# Side-chain substitutions in a minibinder against a gammaproteobacterial globin

The target is a globin domain-containing protein from Gammaproteobacteria.

Target sequence: MTQTDLVFQSYGRCCRKDEFFVDFYDFFMSSSEAIRNRFVKTDMAAQRHLLRNGVMQLILVARGMSDRKLRDLGTSHNRHNYDIDPSWYELWLNALVKTVRMHDPEFSPELGEAWRDVMKPGIELIRGAY

Starting binder: SDDDNVTKEDVEKLIKEAEKLYKEFARIADEDWKEEVKDAKILLDELKYNFYKYGDTISKMLLKEALSNLIEDLEDEIEEVREEAKQ

Folding the sequences together gives this model.
């Protein structure tokens, strides 16, 4: 069973409840005042919907599917965002793994590492480092 | 909660549609497409496995979304193969 299989199954358990996406943004915005300030006027319901689709696309790209939808998502929501502080990337991954730990009864340190490994290729595409 | 009214039947219909499209893609694809045919088969088999083995614990909405993405990719690839055949 590959890391992408483990992460897809983990995500499938986690995303049954919308609370997963609420808790993710609570962790992410709590990790930095700059991040909190970025979201002060954001429609968070719309933002959680974007996260749901984005995590799915990151998993599928890691599995070898077309990255066109992921590039389109990054372009429409983070135009000219190529200079994102690298620390935000790590805070994002940390928040995601914390949220998986909270919501997935099968969480293990190995699963947390799998999540990080699976998310990284697509995140690098969004950042334009590719 | 809220897999938002995605039923077992909804997912089964998408699996059948994806299988039909996979068979057509595999039938018409030449050597230039062999990696895409292999990748589509692996993903389709994994989505079927997760649905039939874990469908009561994994989000049916997630399975529907992944199957819909696979279907769209297969439709695009079939179209490309057919356009190349016109040349």
């Amino acid at each position: 069973m590959t890391q992408t299989d483990l992460v897809f199954q983990s995500y499938g358990r986690c995303c049954r409840k919308d609370e997963f996406f609420v808790d993710f943004y609570d962790f992410f915005m709590s990790s930095s005042e700059a991040i909190r300030n970025r979201f002060v006027k954001t429609d968070m319901a719309a933002q959680r919907h974007l996260l749901r689709n984005g995590v799915m696309q990151l998993i599928l790209v890691a599995r070898g599917m077309s990255d066109r939808k992921l590039r389109d998502l990054g372009t429409s929501h983070n135009r000219h965002n190529y200079d994102i502080d690298p620390s935000w990337y790590e805070l994002w991954l940390n928040a995601l793994v914390k949220t998986v730990r909270m919501h997935d009864p099968e969480f293990s340190p190995e699963l947390g590492e799998a999540w990080r490994d699976v998310m990284k290729p697509g995140i690098e595409l969004i950042r334009g480092a590719y | 909660s809220d897999d938002d009214n995605v039923t077992k039947e909804d997912v089964e219909k998408l699996i059948k549609e994806a299988e039909k499209l996979y068979k057509e893609f595999a039938r018409i694809a030449d050597e230039d497409w062999k990696e895409e045919v292999k990748d589509a088969k692996i993903l389709l088999d994994e989505l079927k496995y997760n649905f039939y083995k874990y469908g009561d614990t994994i989000s049916k909405m997630l399975l529907k979304e992944a199957l819909s993405n696979l279907i769209e990719d297969l439709e695009d690839e079939i179209e490309e193969v057919r356009e190349e055949a016109k040349q």

All structures and outcomes below are computed predictions, with no affinity measurement behind them.

## Met61His

Binder Met61, in helix 3, only grazes target Arg52. Histidine here is predicted to diminish binding, so the starting design remains the incumbent.

His61 finds no steady partner and the binder shifts, gaining contacts with target Ser66 and Arg68 but losing hydrogen bonds to Gln9 and Arg16. A polar ring may fit this spot poorly.

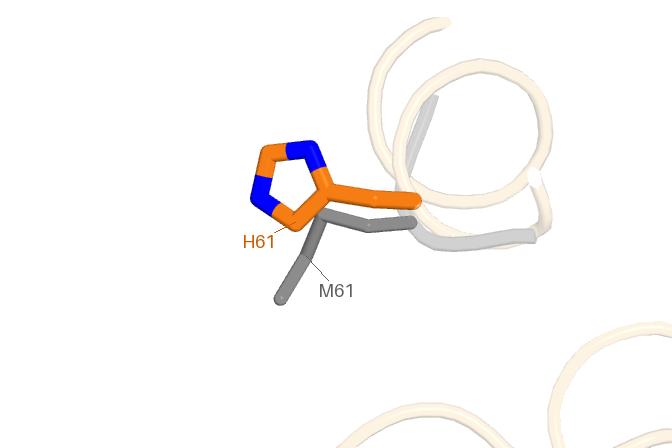
Met61His, with the old binder laid onto the new pose, the old side chain gray and the new one orange; target residues, blue in other close-ups, are too distant to appear. The close-ups each come from a single predicted structure, whose polar contacts are dashed; only those that persist from model to model count as bonds in the text.

## Thr57Tyr

Thr57, in the binder loop before helix 3, hydrogen-bonds to target Arg16 through its backbone. With tyrosine, the modelled interaction gets weaker.

The backbone bond survives, and the contacts do not explain the decline.

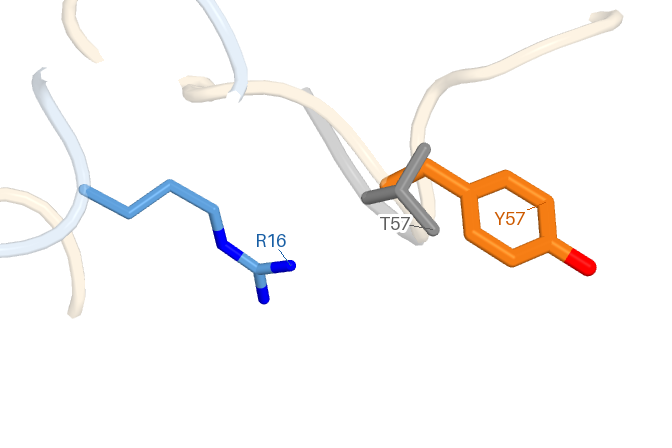
Thr57Tyr beside target Arg16.

## Leu62Lys and Glu65Arg

In binder helix 3, Leu62 nestles among target Phe8, Tyr11, Cys15 and Met56, while Glu65 forms a salt bridge with target Arg52 and touches Met56. The pair of substitutions is predicted to destabilize the complex severely.

No reliable binding mode emerges. Lysine probably brings a charge into a hydrophobic patch while arginine faces another positive residue, and either could contribute.

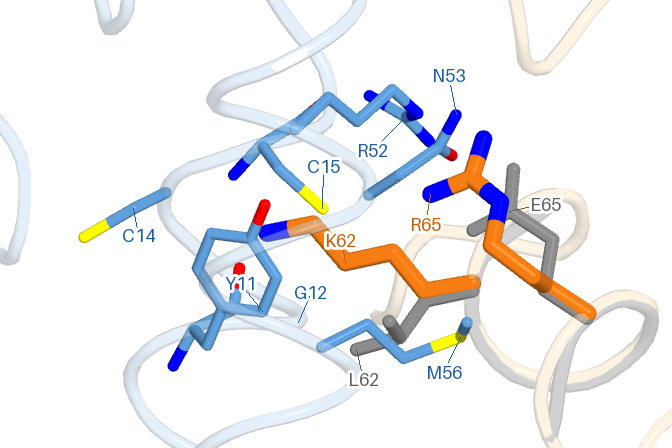
Leu62Lys and Glu65Arg laid onto the earlier pose, near target Tyr11, Cys15, Arg52 and Met56.

## Met61Leu and Leu62Met

These binder neighbours trade side chains: Met61 brushes target Arg52, and Leu62 occupies the hydrophobic patch around target Phe8. The variant outperforms the starting design in silico and becomes the incumbent.

Met62 keeps leucine's partners. Binder Leu61 and Glu65 now lie against target Arg52, although Glu65 leaves target Met56. Better packing around the arginine or methionine's flexibility could explain the gain, but neither substitution is tested alone.

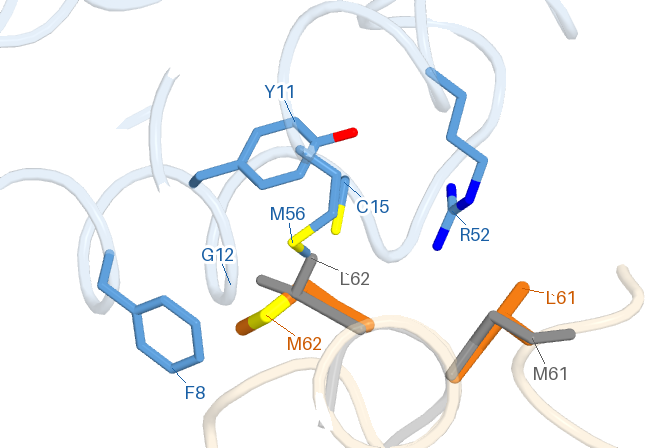
Met61Leu and Leu62Met among target Phe8, Tyr11, Cys15, Arg52 and Met56.

## Asp3Gly and Glu46Met

Asp3, in the binder's N-terminal loop, scarcely reaches target Arg16. Binder Glu46, in helix 2, rests against target Arg63, near the like charge of target Asp5. Predicted binding is essentially unchanged, and the incumbent stays.

Gly3 has no lasting contact, while Met46 touches target Phe8 and Arg63. The substitutions could both be neutral, or their effects could cancel.

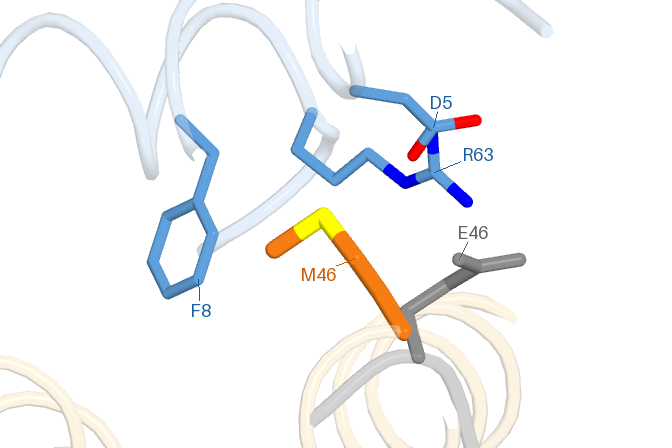
Glu46Met with target Asp5, Phe8 and Arg63.

## Ser59Tyr and Asp73Ala

Binder loop residue Ser59 sits against target Gly12 and Arg16, with a backbone-to-backbone hydrogen bond to Gly12. Asp73, in binder helix 3, touches target Met65. The modelled interaction gets much weaker.

Tyr59 only skims target Gly12 and Arg13, the hydrogen bond is gone, and Ala73 has no steady partner. Binder Tyr54, Ile58 and Met62 lose contacts too. A bulky ring plausibly pries the loop away, though the alanine may share responsibility.

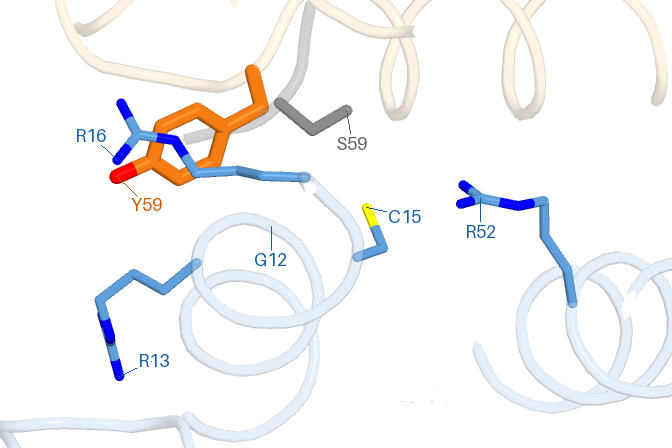
Ser59Tyr near target Gly12, Arg13 and Arg16.

## Asp3Glu and Asn50Ile

Binder Asp3 has just a marginal contact with target Arg16, whereas Asn50, in binder helix 2, lies against target Phe8 and hydrogen-bonds to Gln9. This variant underperforms badly in silico.

Its placement on the target is uncertain. Isoleucine cannot replace the amide's hydrogen bond, which is a likely cause, although Asp3Glu cannot be excluded.

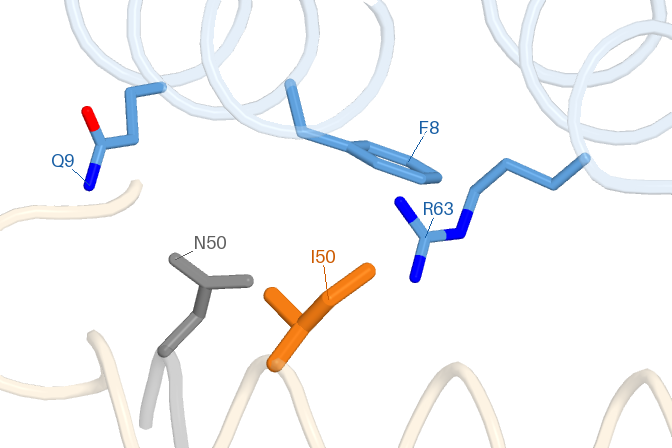
Asn50Ile with target Phe8, Gln9 and Arg63.

## Asp3Gly

Binder Asp3, at the fringe of target Arg16, now becomes glycine on its own. The substitution is predicted to diminish binding.

Gly3 holds no steady contact, and binder Ser59 loses its packing against target Gly12. Removing an acid near an arginine may cost some attraction. The result also suggests that Glu46Met offset a penalty in the earlier pair.

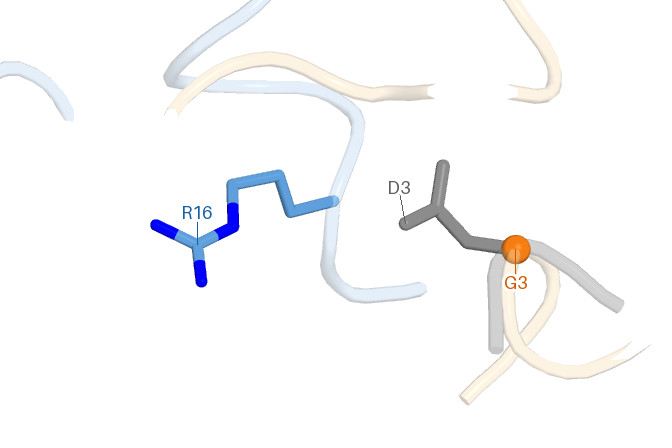
Asp3Gly near target Arg16.

## Glu46Asp and Tyr54Gln

Both positions belong to binder helix 2, where Glu46 sits by target Asp5 and Arg63, and Tyr54 leans on target Gln9. Together the substitutions are predicted to destabilize the complex greatly.

Asp46 forms a salt bridge with Arg63 but remains close to Asp5. Gln54 hardly reaches Gln9, and binder Glu65 loses its salt bridge to target Arg52. Lost aromatic packing with no relief from repulsion may explain the combined result.

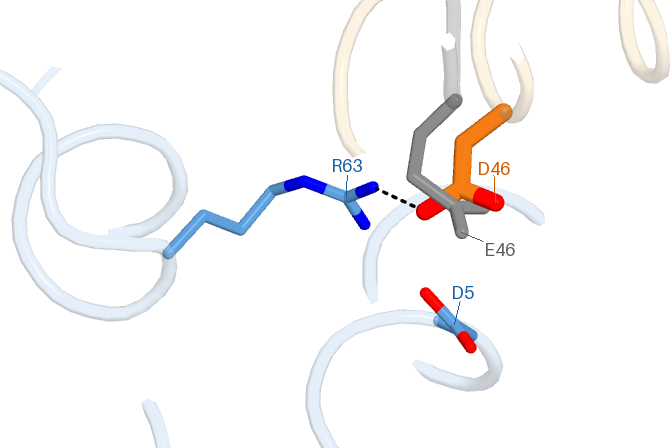
Glu46Asp with target Asp5 and Arg63.

## Asn50Glu and Thr57Trp

Binder Asn50 engages target Phe8 and Gln9, and the backbone of binder Thr57 bonds to target Arg16. With both replaced, the modelled interaction gets far weaker.

There is no dependable pose to inspect. A charge beside Phe8 may be costly, as may a large ring in the loop, given the earlier result with Thr57Tyr.

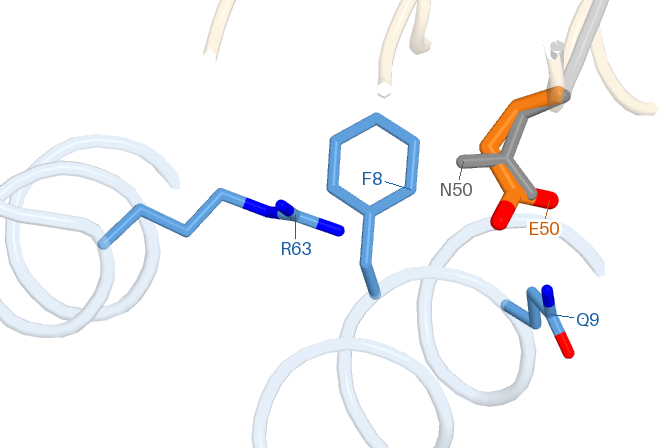
Asn50Glu laid onto the earlier pose, beside target Phe8, Gln9 and Arg63.

## Asn50Phe and Glu65Asp

This variant replaces binder Asn50, the partner of target Phe8 and Gln9, and shortens binder Glu65, which lies along target Arg52 in a salt bridge. It underperforms the incumbent in silico.

Phe50 touches target Phe8 and Arg63 but offers Gln9 no hydrogen bond, and binder Leu47 and Leu63 lose hold of Phe8. Asp65 only grazes Arg52. The ring may crowd out its neighbours, and the shorter acid seems to lack reach.

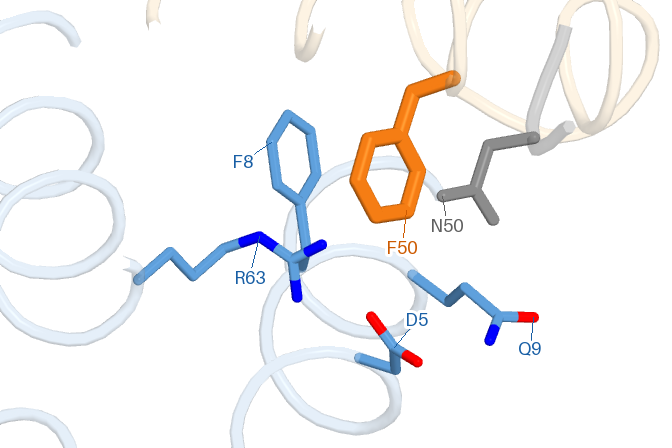
Asn50Phe among target Asp5, Phe8, Gln9 and Arg63.

## Leu43Ile and Asn69Met

Leu43, in binder helix 2, contacts target Leu60 and Met65. Asn69, in binder helix 3, hydrogen-bonds to target Gln57 and Lys69 and touches Leu60. The pair is predicted to boost binding, and both substitutions are carried forward.

Ile43 meets target Arg63 and Met65, while Met69 stretches across target Asn53, Met56, Gln57, Leu60 and Met65. Covering this partly hydrophobic surface may be worth more than the lost hydrogen bonds, though isoleucine's share is unknown.

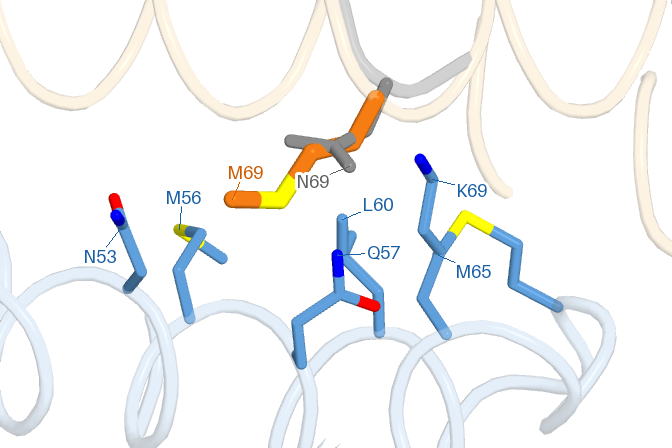
Asn69Met with target Asn53, Met56, Gln57, Leu60, Met65 and Lys69.

## Glu65Arg

Here the only change reverses the charge of binder Glu65, the salt-bridge partner of target Arg52. The modelled interaction gets weaker.

Arg65 gains a hydrogen bond to target Asn53 but places its positive charge near Arg52. The new bond apparently cannot make up for turning attraction into repulsion.

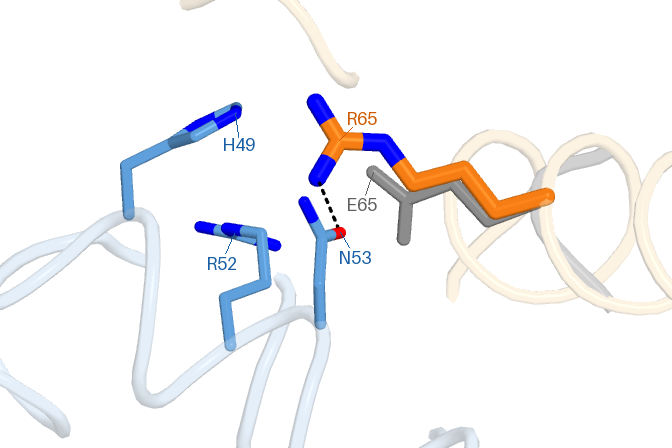
Glu65Arg near target His49, Arg52 and Asn53.

## Asp56Ala and Met62Phe

Binder loop residue Asp56 bonds through its backbone to target Arg16, and binder Met62 fits among target Phe8, Tyr11, Gly12, Cys15 and Met56. These substitutions are predicted to diminish binding sharply.

Phe62 keeps the same partners, but Ala56 disengages. Binder Ile58 loses its packing with target Gly12, binder Ser59 loses its hydrogen bond there, and binder Leu61 leaves target Arg52. The rigid ring may wedge the surfaces apart, or alanine may alter the loop's shape.

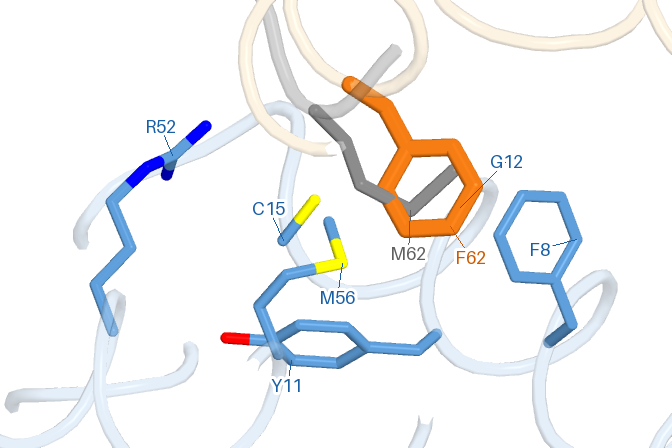
Met62Phe among target Phe8, Tyr11, Gly12, Cys15 and Met56.

## Thr57Val

Binder Thr57, backbone-bonded to target Arg16, exchanges its hydroxyl for a methyl group. The variant performs about as well as the incumbent in silico and is not adopted.

Val57 retains the bond and adds contact with target Arg13. The hydroxyl appears dispensable when size and branching are preserved.

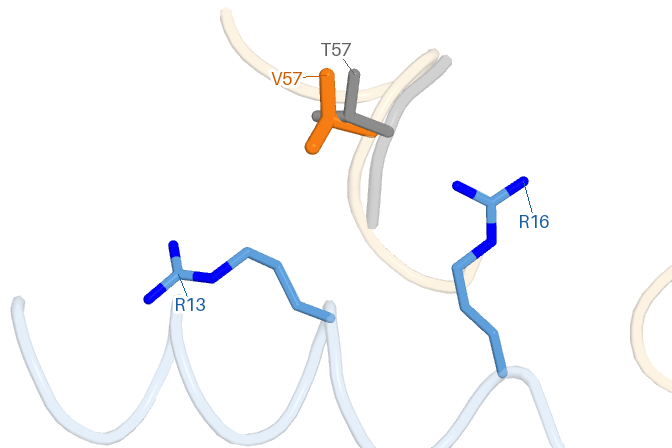
Thr57Val beside target Arg13 and Arg16.

## Glu46Arg

In the incumbent, binder Glu46 forms a salt bridge with target Arg63 while sitting near the negative target Asp5. Arginine is predicted to stabilize the complex, making this variant the new incumbent.

Arg46 now pairs with Asp5 and has Arg63 as its like-charged neighbour. Asp5 seems the more valuable partner, since the gain comes even as binder Asp56 loses its bond to target Arg16 and binder Met69 leaves target Met65.

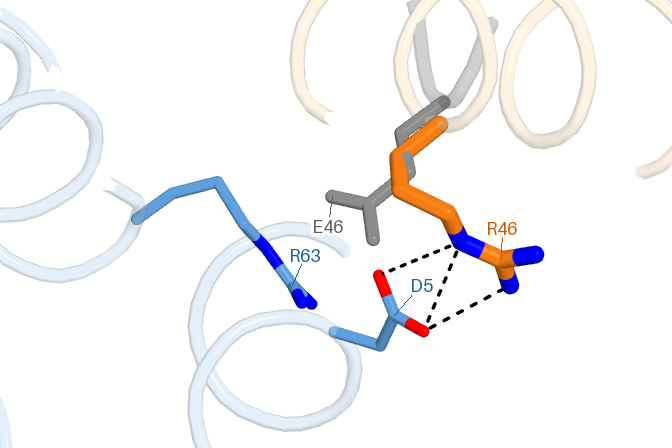
Glu46Arg with target Asp5 and Arg63.

## Leu61Phe

Binder Leu61 rests against target Arg52. With phenylalanine in its place, the design underperforms in silico.

Phe61 touches the same arginine, so the contacts offer no explanation. Since histidine also lost ground here, an aliphatic chain may fit better than a ring.

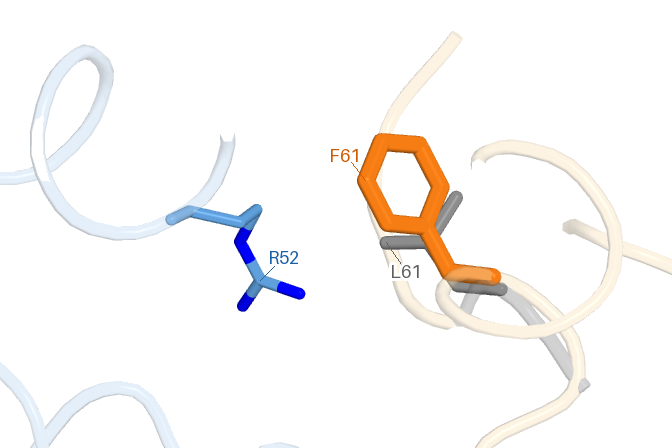
Leu61Phe beside target Arg52.

## Ile58Val and Met69Asp

Ile58, in the binder loop, lies over target Gln9 and Gly12, while binder Met69 covers target Met56, Gln57 and Leu60. The modelled interaction gets much weaker with this pair.

No trustworthy arrangement of the complex results. Aspartate would probably pay to shed water against hydrophobic residues, and the smaller valine may loosen the loop's packing.

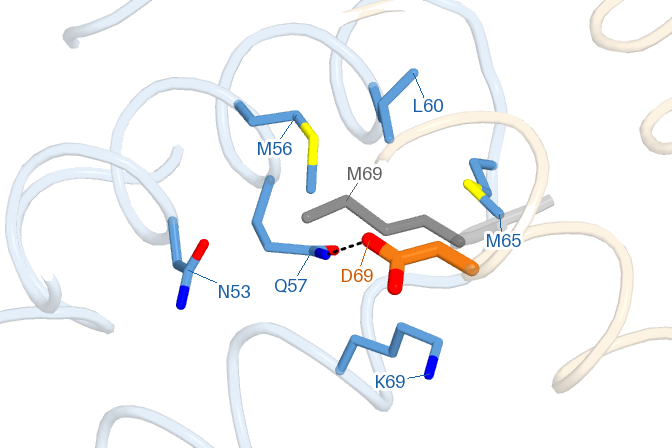
Met69Asp near target Met56, Gln57 and Leu60.

## Ile58Gln and Asp76Gln

Binder Ile58 covers target Gln9 and Gly12, whereas Asp76, in binder helix 3, only brushes target Arg68 and Lys69. Glutamine at both positions is predicted to destabilize the complex substantially.

Gln58 still touches Gly12 but trades packing against Gln9 for a hydrogen bond to its backbone. Gln76 just reaches Arg68. The cost may lie in lost nonpolar packing, weaker attraction to the basic residues, or both.

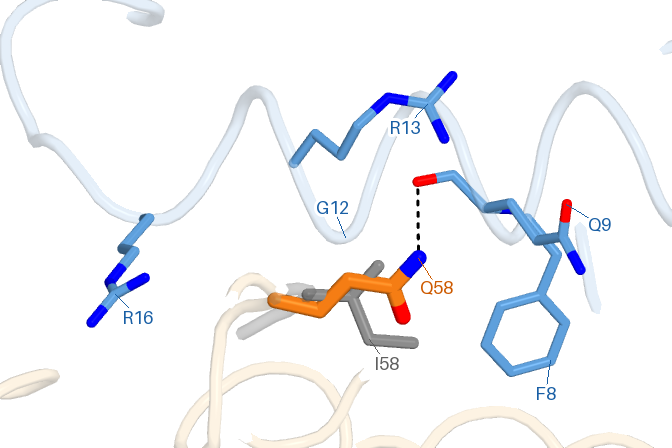
Ile58Gln with target Phe8, Gln9, Gly12, Arg13 and Arg16.

## The resulting design and what the target wants

The best design overall carries Leu43Ile, Glu46Arg, Met61Leu, Leu62Met and Asn69Met. It far outperforms the starting binder in silico, and its interface is modelled with confidence.

Final binder: SDDDNVTKEDVEKLIKEAEKLYKEFARIADEDWKEEVKDAKIILDRLKYNFYKYGDTISKLMLKEALSMLIEDLEDEIEEVREEAKQ

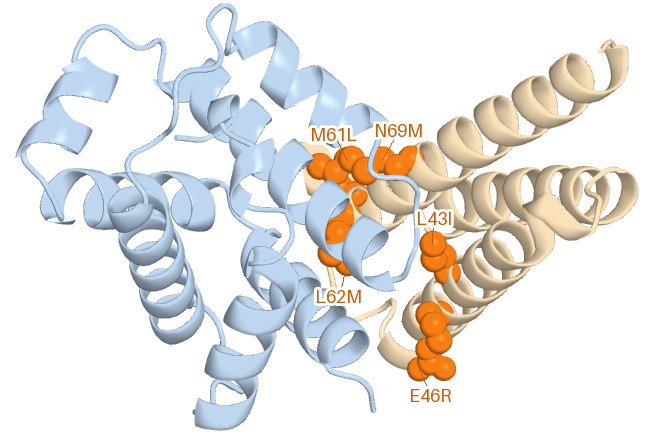
The final complex, with the target pale blue, the binder pale orange and side chains that differ from the start as orange spheres.

The predictions favor an aliphatic core against target Phe8, Tyr11, Cys15, Met56 and Leu60, supplied by binder Leu47, Met62, Leu63, Ala66 and Met69. At its edges, binder Ile43 meets target Met65, and binder Leu61 meets target Arg52. Flexible methionine looks well suited to positions 62 and 69, though each arrived with another substitution.

Around that core, they favor matched polar partners: a long acid at binder position 65 for target Arg52, arginine at 46 for target Asp5, and asparagine at 50 for target Gln9, with binder Tyr54 alongside. They also favor a close-fitting binder loop, with compact threonine or valine at 57, isoleucine at 58 and a small serine at 59, so that its backbone can bond to target Gly12 and Arg16.

Single substitutions argue against rings at binder positions 57 and 61, a positive charge at 65 and glycine at 3. Paired substitutions suggest, less certainly, avoiding charges at 62 and 69, bulky rings at 59 and 62, and the loss of the amide at 50.